A histidine set between an isoleucine and a proline marks the site considered here on the Mutator MutT protein of Oceanobacillus. Facing it is a 94-residue minibinder. All the structures and binding effects that follow are computed predictions, and none has been measured.

The target sequence is: MNINYHFWNFVVIVDSHNNILLLERNKGDLDGYVPPGGKVEFPETFEESAKREVYEETGLILDQLELVSISGYINEQKREQFVYLDYFSNDFSGEVIKAGTEGRCLWHPVDRLDELLIHPDIKVRIQHILAKDSFEYQIYWNERKNKPSERRLTVNHRQ

The starting binder is: SPDEVTDESVQEELVDQFMRQFRKFLERYAANGGSLESESDDEDGVRVNPDMTPEEIAEAMFKKFKKIFEEPGFMQDFDEVWKKVRRRVRREFG

Co-folded model of the target and the binder:
Amino acid sequence: MNINYHFWNFVVIVDSHNNILLLERNKGDLDGYVPPGGKVEFPETFEESAKREVYEETGLILDQLELVSISGYINEQKREQFVYLDYFSNDFSGEVIKAGTEGRCLWHPVDRLDELLIHPDIKVRIQHILAKDSFEYQIYWNERKNKPSERRLTVNHRQ
Amino acid sequence: SPDEVTDESVQEELVDQFMRQFRKFLERYAANGGSLESESDDEDGVRVNPDMTPEEIAEAMFKKFKKIFEEPGFMQDFDEVWKKVRRRVRREFG
């Protein structure tokens, strides 16, 4: 019986002023914020995909990426797993454009994330990526109840 | 602590985040005489008419709130969040 794997990238980008780059989803009255990223397209490498998504969504050309962690969702009932490759970068060129395919771009201070609507699961990943922790964050999904059944966060702090 | 993430803590944070934005929206709505234009194109804004109750406005906003994080692989626990939001709205504005 086949298991379906889906690979996504998740890219935390920080500038020299300690601002994180976020995409503003939904204009106007209710805005939410997520780091850039997207689905890995065959036959890209994971790094190629992350650079492409960041360029398409923000206009930035990433010069270096660090793969920090793996996060994801496990749906045992559907035999399906979503794998996020969590990247960090502070080495890029270009200027952020406002005409991104996934919304407006915003540079925001990393120490003021609580001012923005960011899903708590995303915020946990951002915080550990910024700390350069070796971690894995997995969420088991209960399809019948349409809710999570377990969250597992394993963190190994780097020196 | 970032090592203590539970379903309940995620739900409560989402409720708090939604309620903060909902209160701000209602304040803008009241300040504009009960008429509010979206800051974006009309297709992307929350559509409100004068006859809607606070709960009806919250429901319309919550549908948009859900879509903010809608991804094929991003799991969403919004049924419980909506129940908690609805109770808070009824208590505060009902």

Every swap is made in the binder, and each mutant is compared with the baseline, the best design up to that point.

Is Q17→L + F18→I + Q76→R worth pursuing for binding? In the binder's first helix, Q17 touches target L117 and hydrogen-bonds to the backbone of target I118, while F18 has no lasting contact. Loop residue Q76 grazes target W141 and N146.

No, it is predicted to bind far worse, and no reliable bound arrangement emerges. Leucine cannot make glutamine's hydrogen bond, which may matter, but the swaps cannot be judged separately.

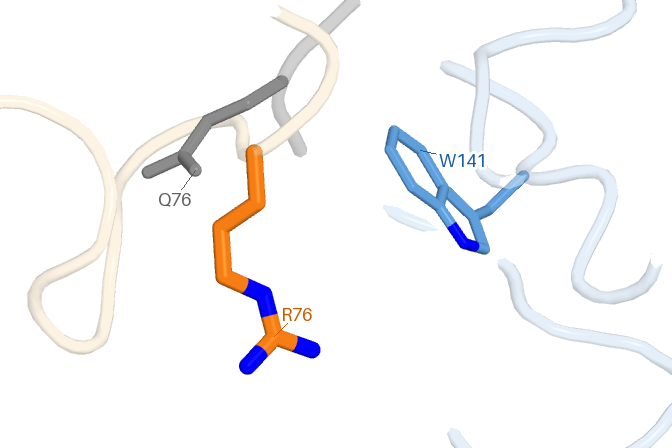
Q76→R is shown near target W141, with the old side chain gray, the new one orange and the target blue. These views use one predicted model apiece and draw its polar contacts as dashes; the discussion ignores those that don't recur across predictions.

Is D7→A + F65→Y predicted to be worse at binding than the baseline? Binder D7 forms a salt bridge with target R151, and F65, in the second helix, rests against target L30 and L117.

Yes, it is modelled as far worse. A7 only brushes R151, while Y65 still meets both leucines. The lost charge pair, a hydroxyl in greasy surroundings, or both could be responsible.

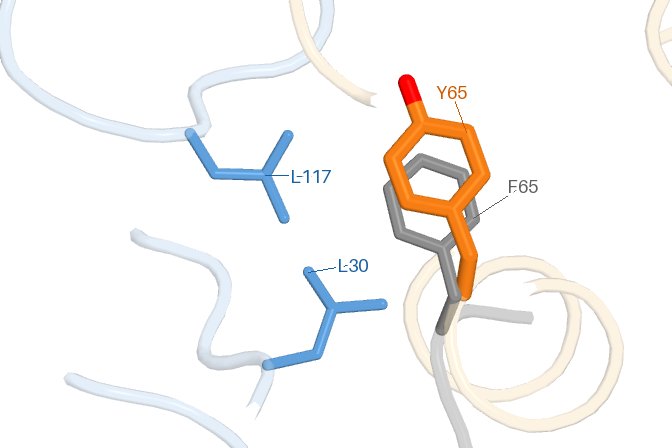
F65→Y is shown with target L30 and L117.

Would V5→M + V46→A be expected to make a stronger or weaker binder? Both sit in loops, with V5 against target V124 and the backbone of V46 hydrogen-bonded to target D29.

Neither; predicted binding is comparable, and the baseline stays. M5 reaches target P120 and Y137 as well as V124, while A46 loses its hold on D29. A gain and a loss may be cancelling out.

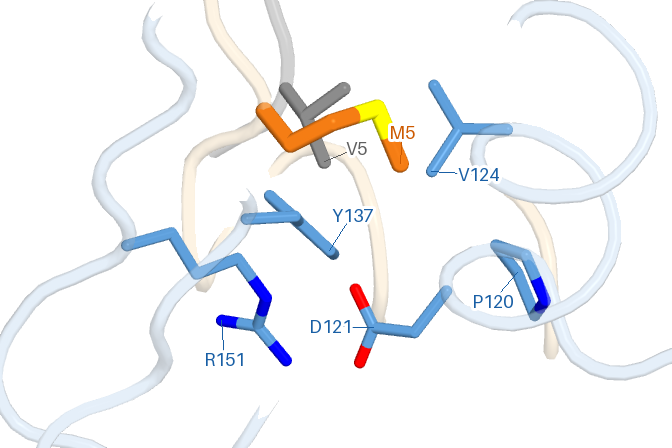
V5→M is shown with target P120, D121, V124, Y137 and R151.

Is the target predicted to be bound less tightly after G45→Y + F65→R + I68→S? Loop residue G45 skims target D29. On the second helix, F65 covers target L30 and L117, and I68 meets target L30 and G32.

Yes, far less tightly in the prediction, which yields no trustworthy placement of the binder. Putting a charge and a small polar group where two hydrophobic side chains shield L30 is a plausible cause, though the bulky Y45 could contribute.

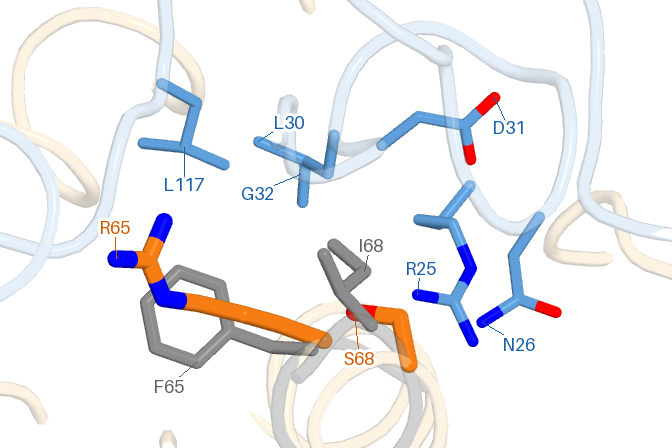
I68→S and F65→R are shown with target residues including L30, G32 and L117.

Is G45→Q + F69→S harmful or helpful to the complex? G45 lies just within reach of target D29, while F69, in the second helix, nestles among target V34, L117, I118 and H119.

Harmful, by a large computed margin. Q45 finds no stable partner, and S69 keeps only a faint touch on H119. Serine is probably too small and polar to fill the ring's place, although that swap is not tested alone.

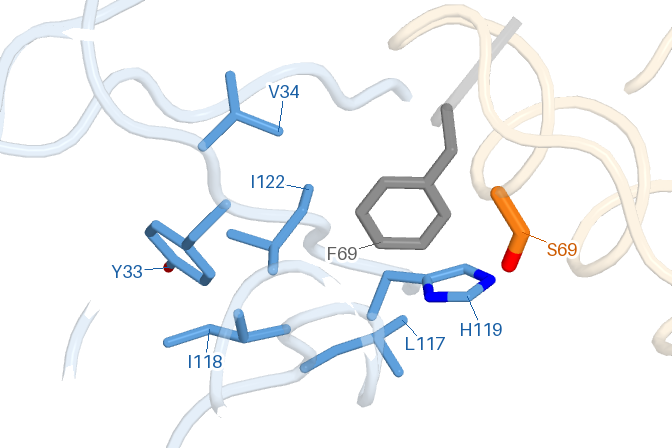
F69→S is shown with target residues including V34, L117, I118 and H119.

Does K67→S + I68→L weaken or strengthen modelled binding? Of these second-helix neighbours, K67 has no regular target contact, and I68 lies against target L30 and G32.

It strengthens predicted binding, and this mutant becomes the baseline. S67 touches target K27, and L68 spans target K27, L30, D31 and G32. Leucine's shape may suit this stretch better, and removing a positive charge near K27 may also help.

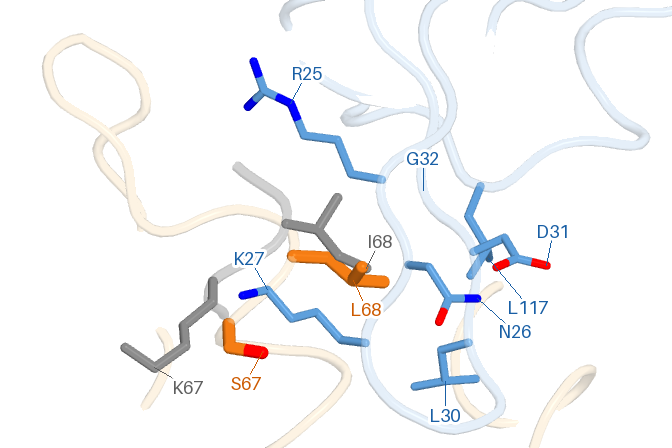
I68→L and K67→S are shown with target residues including K27, L30, D31 and G32.

Is G45→A + K64→Q + M75→P worth pursuing? G45 grazes target G28 and D29, and second-helix K64 grazes target K27 and L30. Loop residue M75 leans on target Y73, F82 and W141.

Yes, it is predicted to bind better, and all three swaps join the baseline. Q64 lies along target K27 through L30 and hydrogen-bonds to D29, including its backbone. A45 remains marginal, and P75 retains Y73 and W141. Nearby, the backbone of binder G73 gains a hydrogen bond to target Y84. Glutamine's bonds are an attractive explanation, but proline may also help by stiffening the loop.

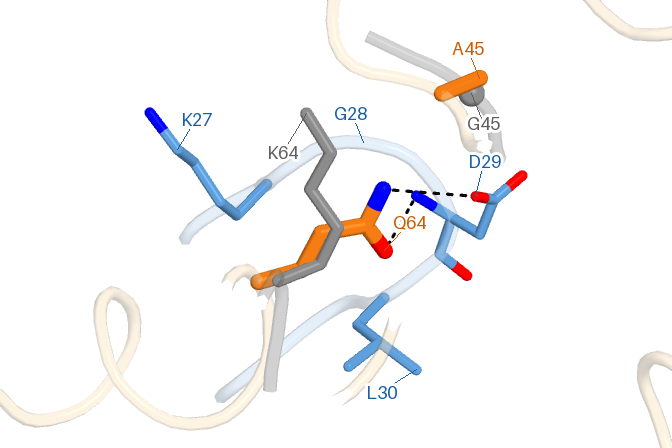
K64→Q and G45→A are shown with target K27, G28, D29 and L30.

Is D3→E + E39→P + E59→K expected to be worse at binding than the baseline? D3, near the binder's start, hydrogen-bonds to target H157. Neither E39, in a loop, nor E59, in the second helix, engages the target steadily.

No, it is computed to be equivalent and is not kept. None of the new residues holds a target contact, which suggests that the bond to H157 is dispensable.

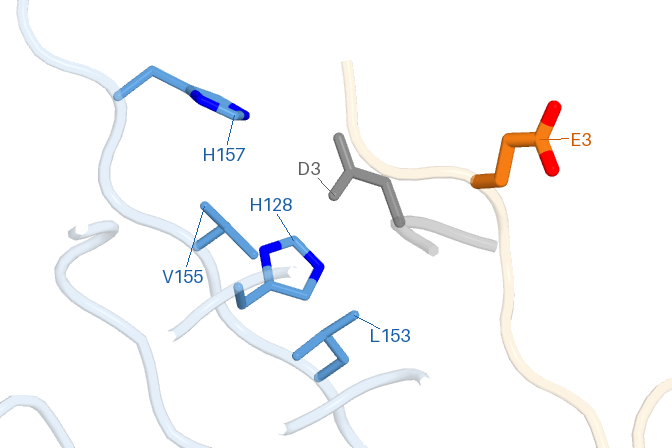
D3→E is shown with target H128, L153, V155 and H157.

Would you expect V10→W + E13→G + Q64→T to give a stronger or weaker binder? On the first helix, V10 touches target P120 and R151, and E13 touches P120 and pairs its charge with target K123. Q64 supplies hydrogen bonds to target D29.

Much weaker, as modelled, with no dependable bound structure to inspect. Tryptophan may be too large, glycine gives up the salt bridge and can loosen a helix, and threonine is probably too short to replace glutamine. Any of these could contribute.

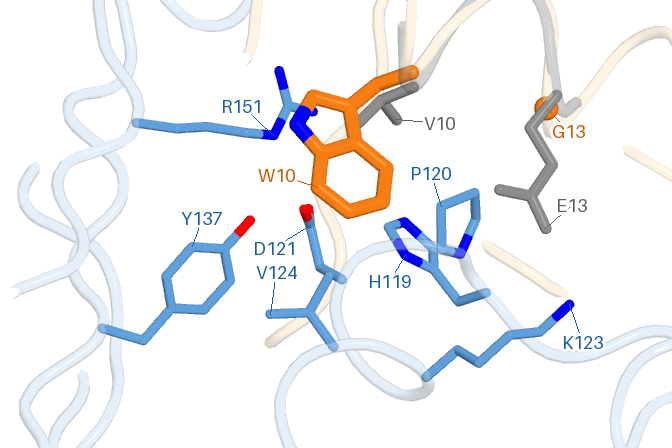
V10→W and E13→G are shown with target residues including P120, K123 and R151.

Is the target expected to be held less tightly after D3→E + R47→K? D3 has its hydrogen bond to target H157, and loop residue R47 has no persistent partner on the target.

No, about equally tightly by prediction, so the baseline stands. Neither E3 nor K47 settles against the target. Both swaps conserve charge away from the main contacts, which may be why they matter little.

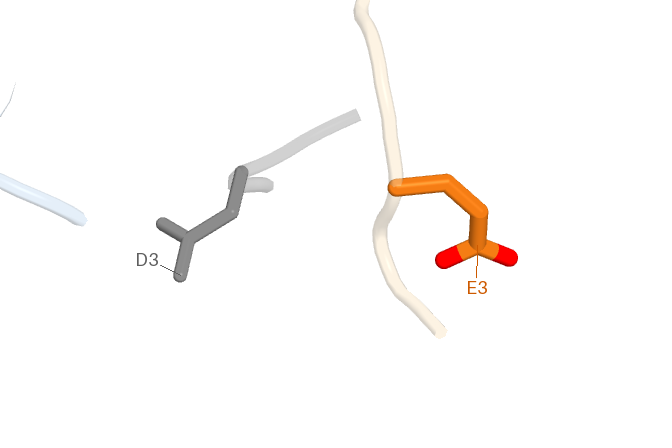
D3→E is shown with the old binder laid onto the new pose and no target residue near enough to draw.

Is D3→E + F74→M harmful or helpful? Besides the D3 bond to target H157, this involves the loop ring that touches target Y73, H119, D121 and I122.

Neither; the computed effect is roughly neutral, and the mutant is set aside. E3 brushes target L153, and M74 only skims target Y73, Y84 and D121. Binder F69 gains contact with target I118, but the contacts do not clearly explain why the looser fit costs so little.

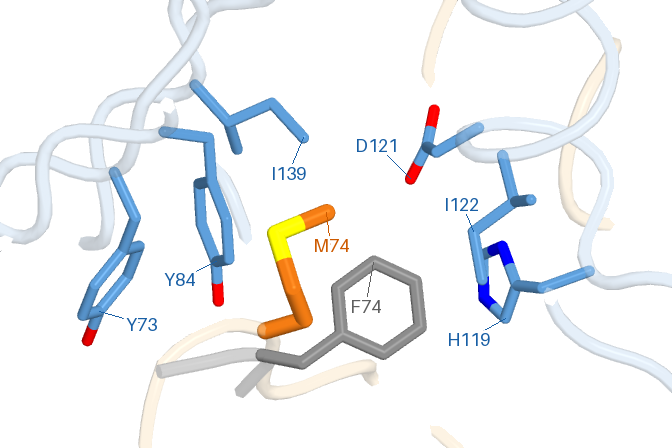
F74→M is shown with target residues including Y73, Y84, H119 and D121.

Does D3→F + F69→N weaken or strengthen computed binding? In the baseline, D3 bonds to target H157, and F69 presses against target L117 and H119.

It weakens predicted binding. F3 finds target H128, while N69 keeps H119 but loses L117. Together with the serine mutant, this suggests that position 69 needs hydrophobic bulk, though each result includes another swap.

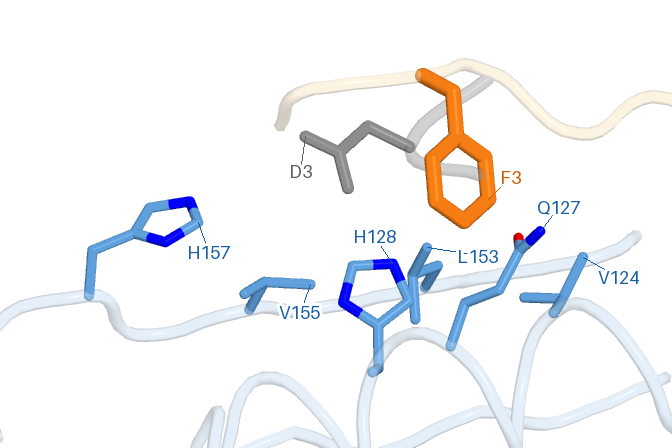
D3→F is shown with target residues including H128, L153 and H157.

Is Q17→V + L68→F worth taking further? Q17 touches target L117 and bonds to the backbone of target I118, while L68 fits among target R25, K27, L30, D31 and G32.

No, it is expected to bind far worse. V17 keeps L117 but cannot make the hydrogen bond. F68 reaches L117 and leaves L30 and D31, and binder Q64 and S67 both lose K27. The ring may be displacing its neighbours, and the missing bond at position 17 may also be costly.

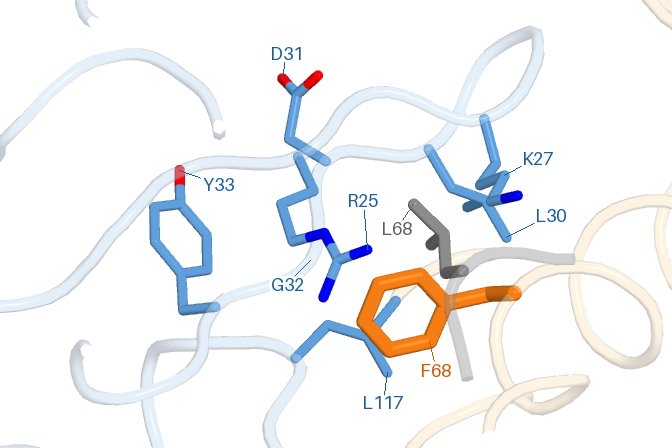
L68→F is shown with target residues including R25, K27, L30, G32 and L117.

Is M61→L + D77→N modelled as worse at binding than the baseline? M61, in the second helix, touches target L30, and loop residue D77 lies against target K147.

No, it is predicted to be better, and both swaps enter the baseline. L61 meets target D29 as well as L30. N77 moves against target W141 and N146 and hydrogen-bonds to the N146 backbone. The wider leucine contact, the amide's ability to donate a hydrogen bond, or both may account for the gain.

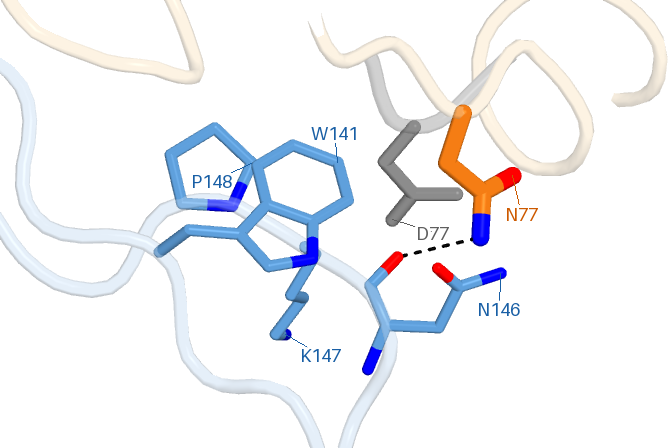
D77→N is shown with target W141, N146, K147 and P148.

Would D3→E + P72→M + F74→M be predicted to give a stronger or weaker binder? D3 now has no firm contact. In the loop after the second helix, P72 touches target W8, and F74 touches target Y73, H119 and I122.

Neither; modelled binding is comparable, and the baseline is retained. E3 grazes target L153, M72 meets target G32 and Y33, and M74 reaches target G72, D121, Y137 and I139, with a backbone hydrogen bond to H119. Binder E71 loses its salt bridge to target R25, while binder E80 gains one to target K147. The loop seems to trade one workable arrangement for another.

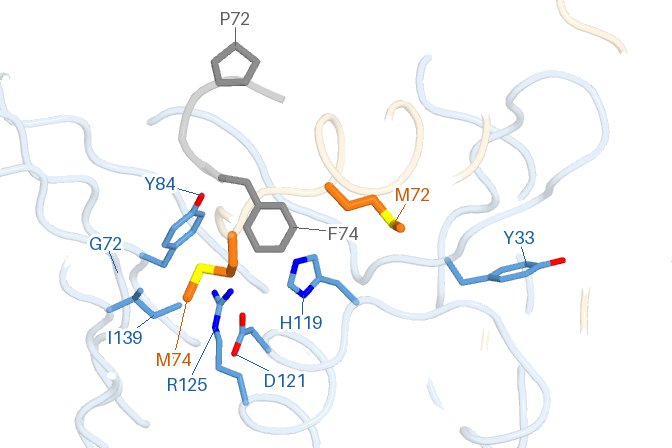
F74→M and P72→M are shown with target residues including Y33, G72, H119, D121 and I139.

Is the target predicted to be bound less tightly after F22→L + F74→M? F22, in the first helix, makes no sustained target contact, and F74 sits against target Y73, H119 and I122.

No, predicted binding is about as tight, and neither swap is adopted. L22 stays off the interface, M74 retains Y73 and I122, and binder F69 picks up target I118. Methionine again appears to be an adequate hydrophobic substitute at position 74.

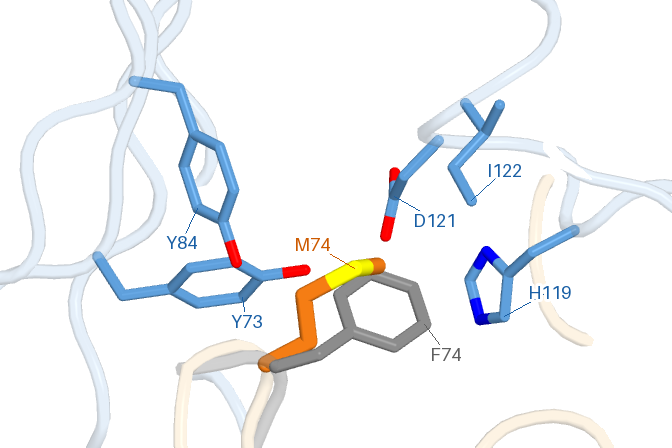
F74→M is shown with target Y73, Y84, H119, D121 and I122.

The best design overall carries G45→A + M61→L + K64→Q + K67→S + I68→L + M75→P + D77→N. It is predicted to bind far better than the starting binder, with a confidently modelled interface.

Its sequence is: SPDEVTDESVQEELVDQFMRQFRKFLERYAANGGSLESESDDEDAVRVNPDMTPEEIAEALFKQFKSLFEEPGFPQNFDEVWKKVRRRVRREFG

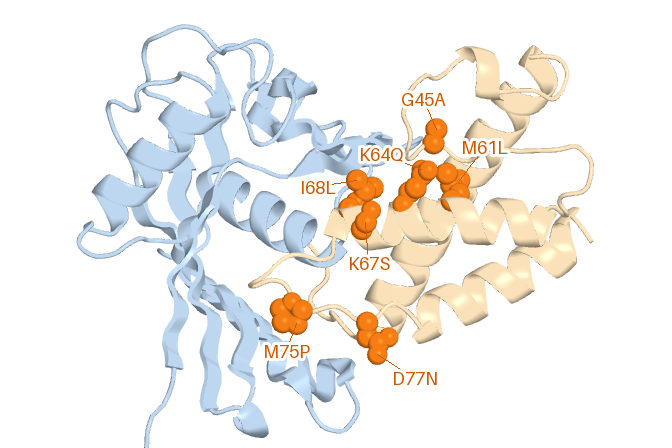
The final complex is shown with the target pale blue, the binder pale orange and the side chains that differ from the start as orange spheres.

Against this target, the predictions favor hydrophobic cover for target L30, L117 and H119, supplied by leucines at binder positions 61 and 68 and phenylalanines at 65 and 69. Around that cover, they favor amides that reach the target's backbone: binder Q17 to I118, Q64 to D29 and N77 to N146. The best design also keeps a compact V10 against target P120 and pairs acidic D7 and E13 with target R151 and K123. It sets a small S67 beside target K27, and P75 against the target's aromatic rings.

Because the swaps come in groups, these preferences are inferences. Binder position 74 accepts phenylalanine or methionine, and the swaps tried at 22, 39, 47 and 59 appear to matter little. The predictions argue against small polar residues at 69, added polarity at 65, serine or phenylalanine at 68 and a bulky ring at 10, and against giving up the salt bridges at 7 and 13 or the glutamines at 17 and 64.